Target, a DUF488 domain-containing protein: MFLYTLQLAKYRWLSDTRAFLLDTTVKTGNPLFAPSWELVTGIKSKTLTEDEYTAGYYTLMRKSFVDHTPEWLALFSHPVVVLGCYCPAGNFCHRHLLTDILEKIAIQERFHFVRGGEITSKEQLDSLIEFWNKEFE

Starting minibinder, 79 residues: ALSLEEFFKKLKKAFKNNKKLRYYYINYIRIYRRVAKIKKKKGESEEVIIKSILKLLSKMTSESMRKEIQEVIEKIIEA

Folding the sequences together gives this model.
């Protein structure tokens, strides 16, 4: 699995590509991978630090994985996955925490995994599409 | 009744014979065998496990691959 991250506002960039967009937001996303409302409100109101948010998100994702292991493992069947949330590139965001979690699972399960980084421009995406087509053709 | 072994044999053949899907092959069989092992350990019947895997396959498909995955599912169900 080649894994990337993207600001969700740019989701239309992935239309007609082989990439599988995983929406990780609380409102519209897949609840297996989304943070809780408590985590979101806590970090926004500054009643949680980034370290406390990270610990809470890992606890939430551990429970999600234990309860829904088949759905988590099935994600790795996609050759290209893009994690989406609304935070700007370079900012603290659970999509980067989720990337770390998925990498750990891939190592443990010995699944093919490549960390591809954040997609920040259409020009970068056009190059990635050529790469994906060559790799998976 | 279709056994898990027969199911994975058909799934493997269907992915190899589809030009667009054969590159998913690297991970697909191993991942879905792992999913089947987990479900079997929890006591699910082979029929229920096969249906669950087909449902996961259809849900986790990108827009561009949806038609090809549906064709694979139909071939397995038809047989």
């Amino acid at each position: 699995m080649f894994l990337y991250t993207l600001q969700l506002a740019k989701y239309r960039w992935l239309s007609d590509t082989r990439a599988f967009l995983l929406d990780t937001t609380v409102k519209t996303g897949n609840p297996l991978f989304a943070p809780s409302w408590e985590l979101v409100t806590g970090i926004k109101s500054k009643t949680l630090t980034e370290d406390e948010y990270t610990a809470g998100y890992y606890t939430l994702m551990r429970k999600s994985f234990v309860d829904h292991t088949p759905e988590w493992l099935a994600l790795f069947s996609h050759p290209v996955v893009v994690l989406g949330c609304y935070c700007p590139a370079g900012n603290f965001c659970h999509r980067h925490l989720l990337t770390d979690i998925l990498e750990k699972i891939a190592i443990q399960e010995r699944f093919h995994f490549v960390r591809g980084g954040e997609i920040t421009s259409k020009e970068q995406l056009d190059s990635l599409i050529e790469f994906w087509n060559k790799e998976f053709e | 009744a279709l056994s898990l072994e027969e199911f994975f044999k058909k799934l493997k053949k269907a992915f190899k014979n589809n030009k667009k899907l054969r590159y998913y092959y690297i991970n697909y069989i191993r991942i879905y065998r792992r999913v089947a092992k987990i479900k079997k350990k929890k006591g699910e019947s082979e029929e229920v496990i096969i249906k669950s895997i087909l449902k996961l396959l259809s849900k986790m498909t990108s827009e561009s691959m949806r038609k090809e995955i549906q064709e694979v599912i139909e071939k397995i169900i038809e047989a």

The site centers on a target helix running through P70, A74 and S77, flanked by H78 and P79, E109 to H112, D16 to F20, and F136. The starting binder lays its second helix across this surface, supported by its third helix and loops. All structures and binding changes here are computed, not measured. Each design is made from the template, the best design so far, and compared with it.

What do Y23S and Y28V do to the starting binder?

Prediction: Affinity is much higher, and this design becomes the template. In a binder loop, S23 keeps the tyrosine's contact with target F136 and adds a hydrogen bond to its backbone. In the second helix, V28 only grazes target S77, where Y28 rested, while binder V35 gains target L73. Smaller side chains may let the helix settle better, though neither mutation can be credited alone.

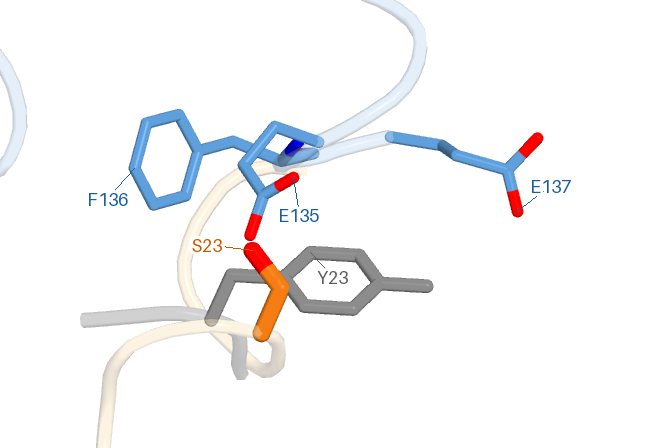
Y23S near target E135, F136 and E137, with the old side chain gray, the new one orange and target residues blue. Each close-up shows one of several predicted models, with close polar atoms joined by dashes; the discussion ignores those that don't recur across predictions.

How does K19P, in a binder loop, affect binding?

Prediction: Affinity decreases, so K19 stays. Both lysine and proline merely brush the target's C-terminus, but elsewhere binder S62 loses target F20, and binder S64 loses its hydrogen bond to the target T17 backbone. Proline's constrained backbone may shift how the binder sits.

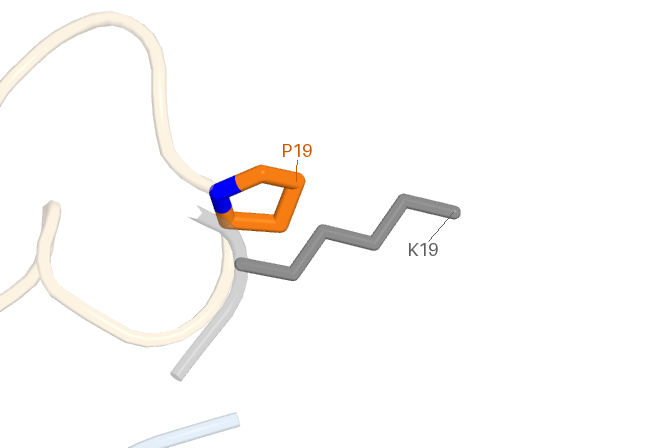
K19P, with no target residue near enough to draw.

What follows from Y24H in the same loop?

Prediction: Affinity is lower, and the template is kept. Y24 hydrogen-bonds to the backbone of target M1 and F76 and lies against S77, H78, P79 and F136. Histidine retains only the P79 and F136 contacts, probably because it cannot reach as far as the tyrosine hydroxyl.

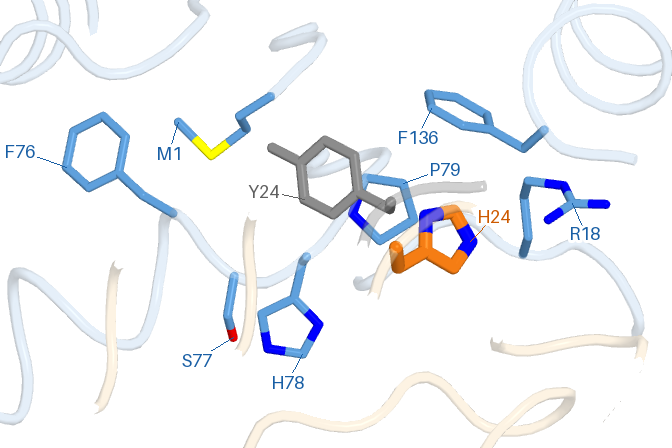
Y24H among target M1, F76 to P79, and F136.

What happens with the loop mutations M60I and S62T?

Prediction: The pair strongly destabilizes the complex and is dropped. M60 sits against target A74, L75 and H78, with a backbone hydrogen bond to H78, whereas I60 hardly reaches the surface. Binder residue 62 moves from target F20 to R18, and binder S23 loses its hydrogen bond. Branching close to the backbone in both new residues may distort the loop.

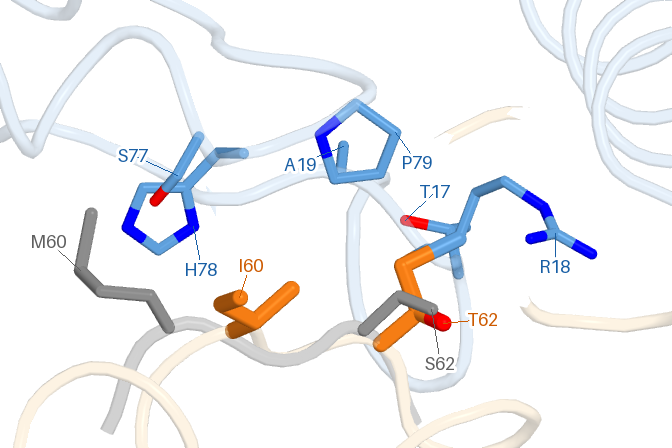
M60I and S62T near target R18 and S77 to P79, with the old binder overlaid on the new pose.

How does a design with I31V, M60F and Q70E fare?

Prediction: Affinity increases, and all three mutations enter the template. F60 keeps target A74, L75 and the hydrogen bond to H78, and reaches F20 and E71 as well. In the second helix, V31 touches the same target residues as I31, while binder position 70, in the fourth helix, makes no lasting contact either way. An aromatic ring bridging target F20 and the central helix is a plausible cause, but it is not isolated.

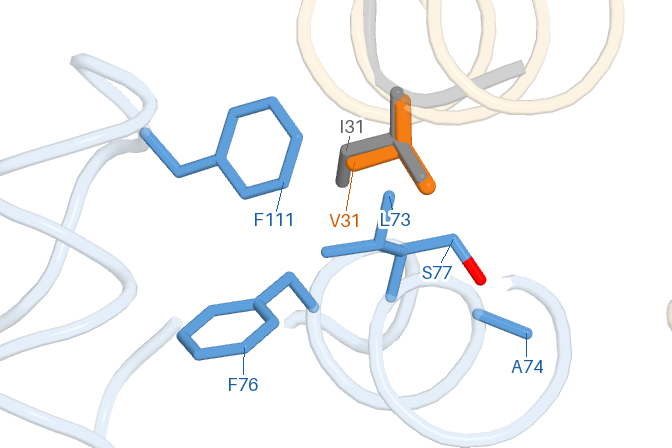
I31V facing target L73, F76, S77 and F111.

What is the effect of R34Q, I38L and L56H?

Prediction: Affinity is far lower, so none is kept. Q34 replaces the salt bridge to target E109 with a neutral hydrogen bond. In the third helix, H56 holds only target A74, where leucine also covered P70 and E71. L38 gains contact with target T69, apparently too little to offset the lost charge pairing and nonpolar packing.

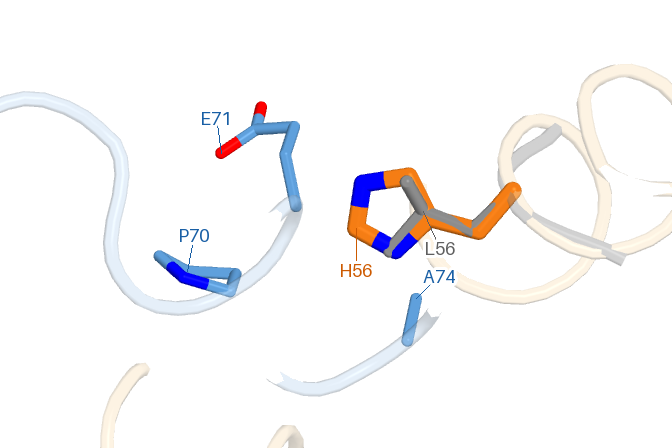
L56H beside target P70, E71 and A74.

What about K20H with S62T?

Prediction: Affinity is essentially unchanged, and so is the template. Binder H20 gives up faint contacts with target R18 and F136, and T62 rests on target F20 as serine does. Elsewhere, binder I26 and N27 gain contacts while R34 loses target F111, with no clear net effect.

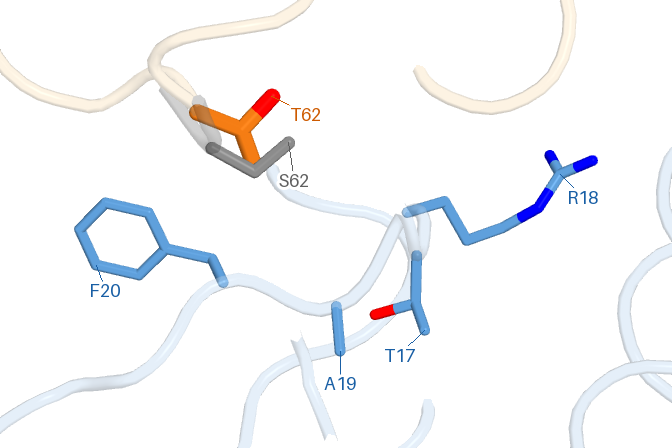
S62T alongside target T17 to F20.

How does the complex respond to F60R?

Prediction: Affinity decreases, and F60 remains. Arginine lies against target H78 alone, giving up F20, E71, A74, L75 and the backbone hydrogen bond. This largely nonpolar patch seems to suit a hydrophobic side chain better than a charged one.

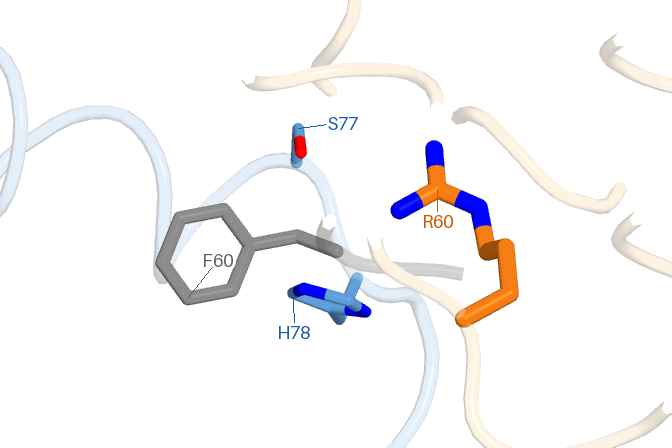
F60R near target S77 and H78, with the old binder superimposed on the new pose.

What do L56M and T61A do together?

Prediction: They destabilize the complex and are left behind. M56 touches target P70 but not E71 or A74, suggesting that leucine's branched shape fits this helix surface better. Binder loop residue 61 only skims the target before and after, although its mutation may contribute too.

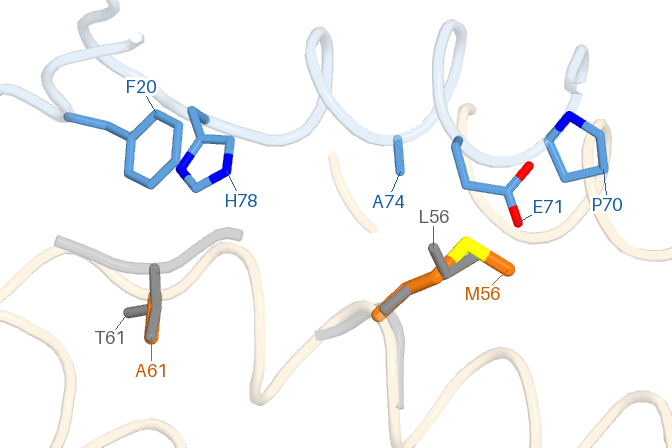
L56M and T61A with target F20, P70, E71, A74 and H78.

What if Y24Q is paired with T61A?

Prediction: Affinity stays about the same, and neither mutation is adopted. Q24 keeps target P79 but loses F136, and A61 remains at the fringe. In this template, Y24 is modelled without its hydrogen bonds to the target backbone, which may explain why replacing it costs little here.

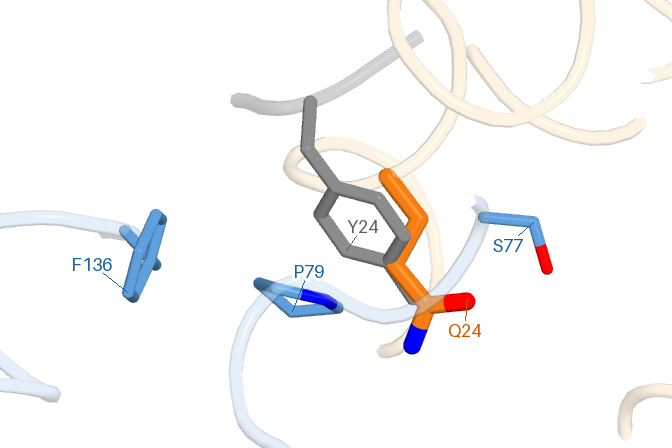
Y24Q near target S77, P79 and F136.

What does V35I do in the second helix?

Prediction: It stabilizes the complex and joins the template. Isoleucine keeps valine's contacts with target P70 and L73 and extends to A74, while binder Y24 picks up target H112. The extra carbon probably fills a small nonpolar gap between the helices.

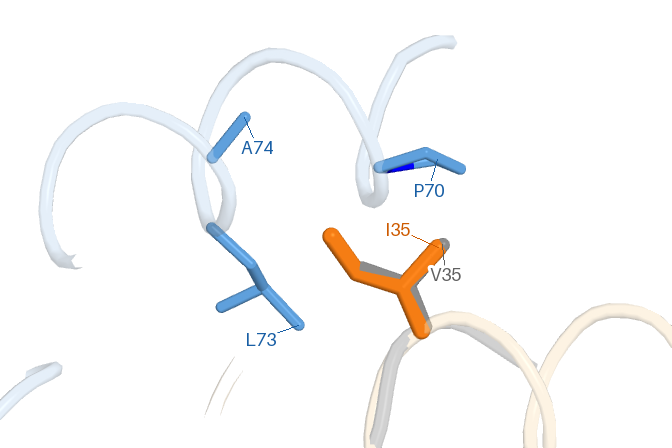
V35I against target P70, L73 and A74.

How does S62T behave on its own?

Prediction: Affinity is lower, so serine stays. Either residue contacts target F20, but with threonine, binder Y24 loses target S77, H78 and its hydrogen bond to M1. The local contacts do not explain the result, and the neutral outcome alongside K20H suggests that the cost depends on context.

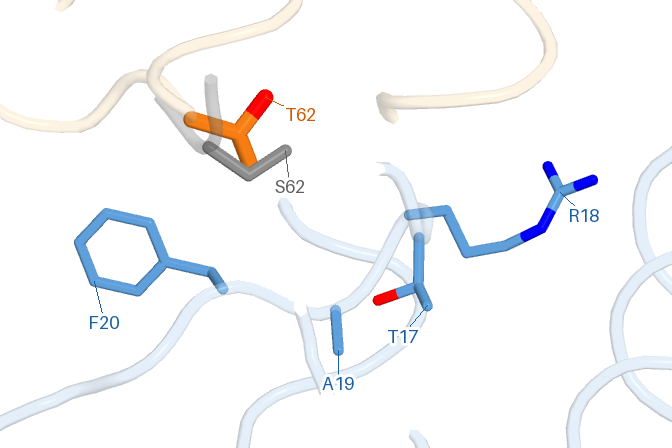
S62T next to target T17, R18, A19 and F20.

What comes of combining Y24E with S62T?

Prediction: Affinity decreases, and the template stands. E24 forms a salt bridge with target R18 and keeps P79 and F136, but sheds S77, H78, H112 and the hydrogen bonds to M1 and F76. Since S62T alone is also unfavorable, glutamate's share is uncertain, but the new salt bridge does not rescue the design.

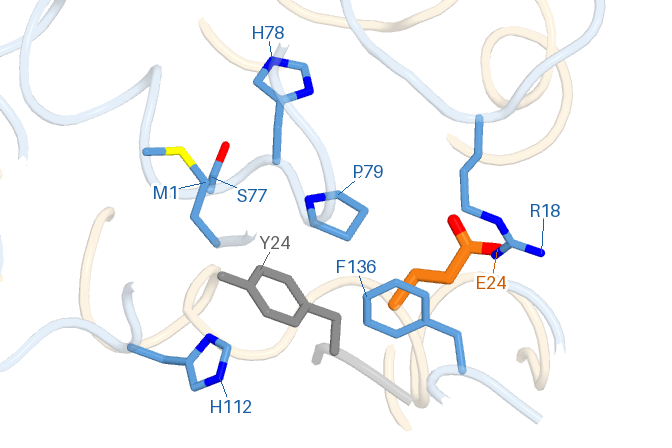
Y24E among target M1, R18, P79, H112 and F136.

And how do K9R, Y24E and S62T fare together?

Prediction: Affinity is much lower, and all three are discarded. E24 makes the same trade as before, but T62 now slips off target F20, and binder S64 loses its hydrogen bond to target T17. Binder residue 9, in the first helix, has no persistent target contact, so any effect of K9R is presumably indirect.

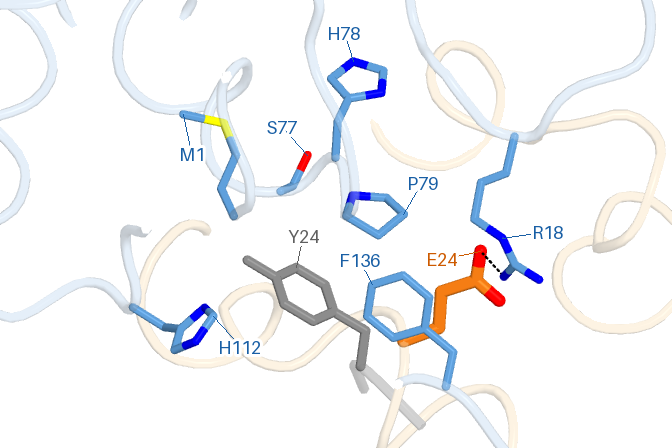
Y24E with target M1, R18, S77 to P79, H112 and F136.

What results from R34S and L56E?

Prediction: The complex is greatly destabilized, so R34 and L56 are retained. Serine hydrogen-bonds to target E109 but cannot form arginine's salt bridge. E56 loses leucine's packing and brings a negative charge near target E71, which may repel it. Binder S23 and Y24 also lose hydrogen bonds, and the two mutations' effects cannot be separated.

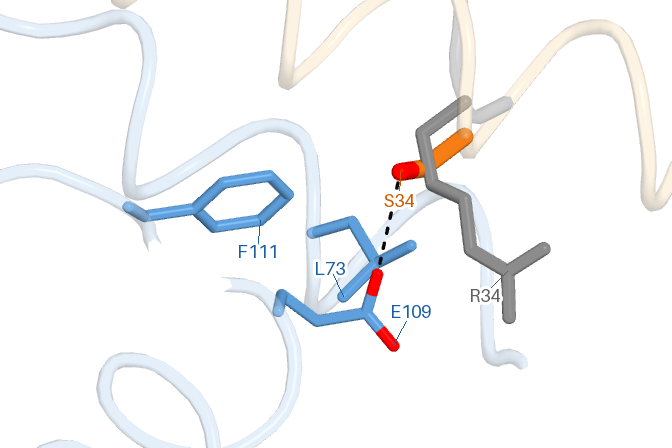
R34S near target L73, E109 and F111.

What does the loop mutation K20R change?

Prediction: Affinity is about equal, and the template keeps K20. Both side chains are positive and only glance off target R18 and F136, consistent with a peripheral position.

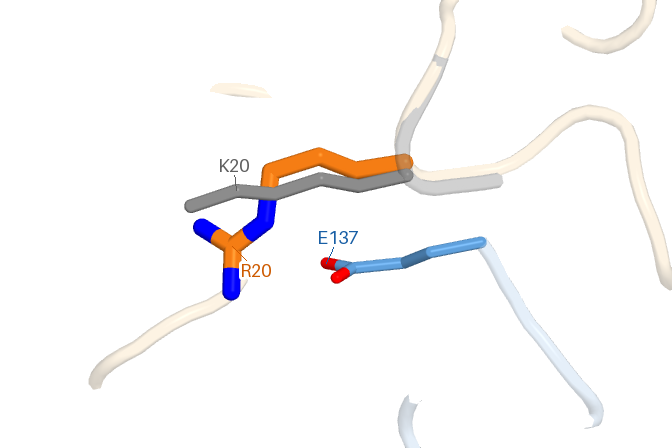
K20R near target E137.

The best design carries Y23S, Y28V, I31V, V35I, M60F and Q70E. Its predicted affinity is far higher than the starting binder's, and its interface is modelled with confidence.

Final sequence: ALSLEEFFKKLKKAFKNNKKLRSYYINVIRVYRRIAKIKKKKGESEEVIIKSILKLLSKFTSESMRKEIEEVIEKIIEA

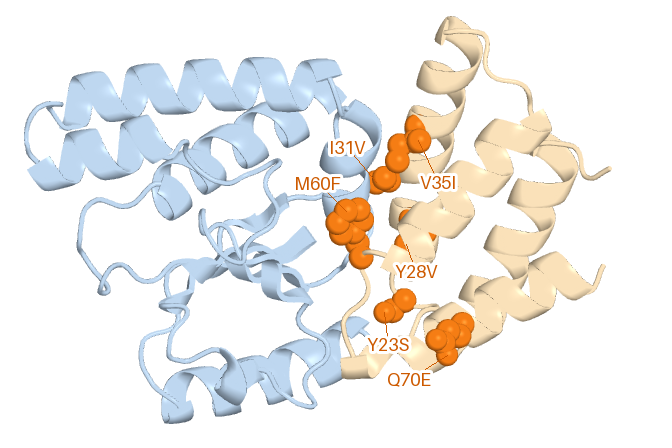
The final complex, with the target pale blue, the binder pale orange and mutated side chains as orange spheres.

The predictions favor a binder that covers the target's P70 to S77 helix with closely fitting nonpolar side chains: valines at 28 and 31, isoleucine at 35, leucine at 56, and phenylalanine at 60, which also reaches target F20. Around this core, they favor arginine at 34 to pair with target E109, serine at 23 and tyrosine at 24 to hydrogen-bond to the target backbone, and serine at 62. Single mutations support the choices at binder positions 24, 35, 60 and 62, while the others rest on combined changes.

They argue against polar or charged residues at binder position 56, arginine at 60, loss of the positive charge at 34, histidine at 24 and proline at 19. Threonine at 62 is at best neutral, and designs containing methionine at 56, isoleucine at 60 or glutamate at 24 all have lower predicted affinity.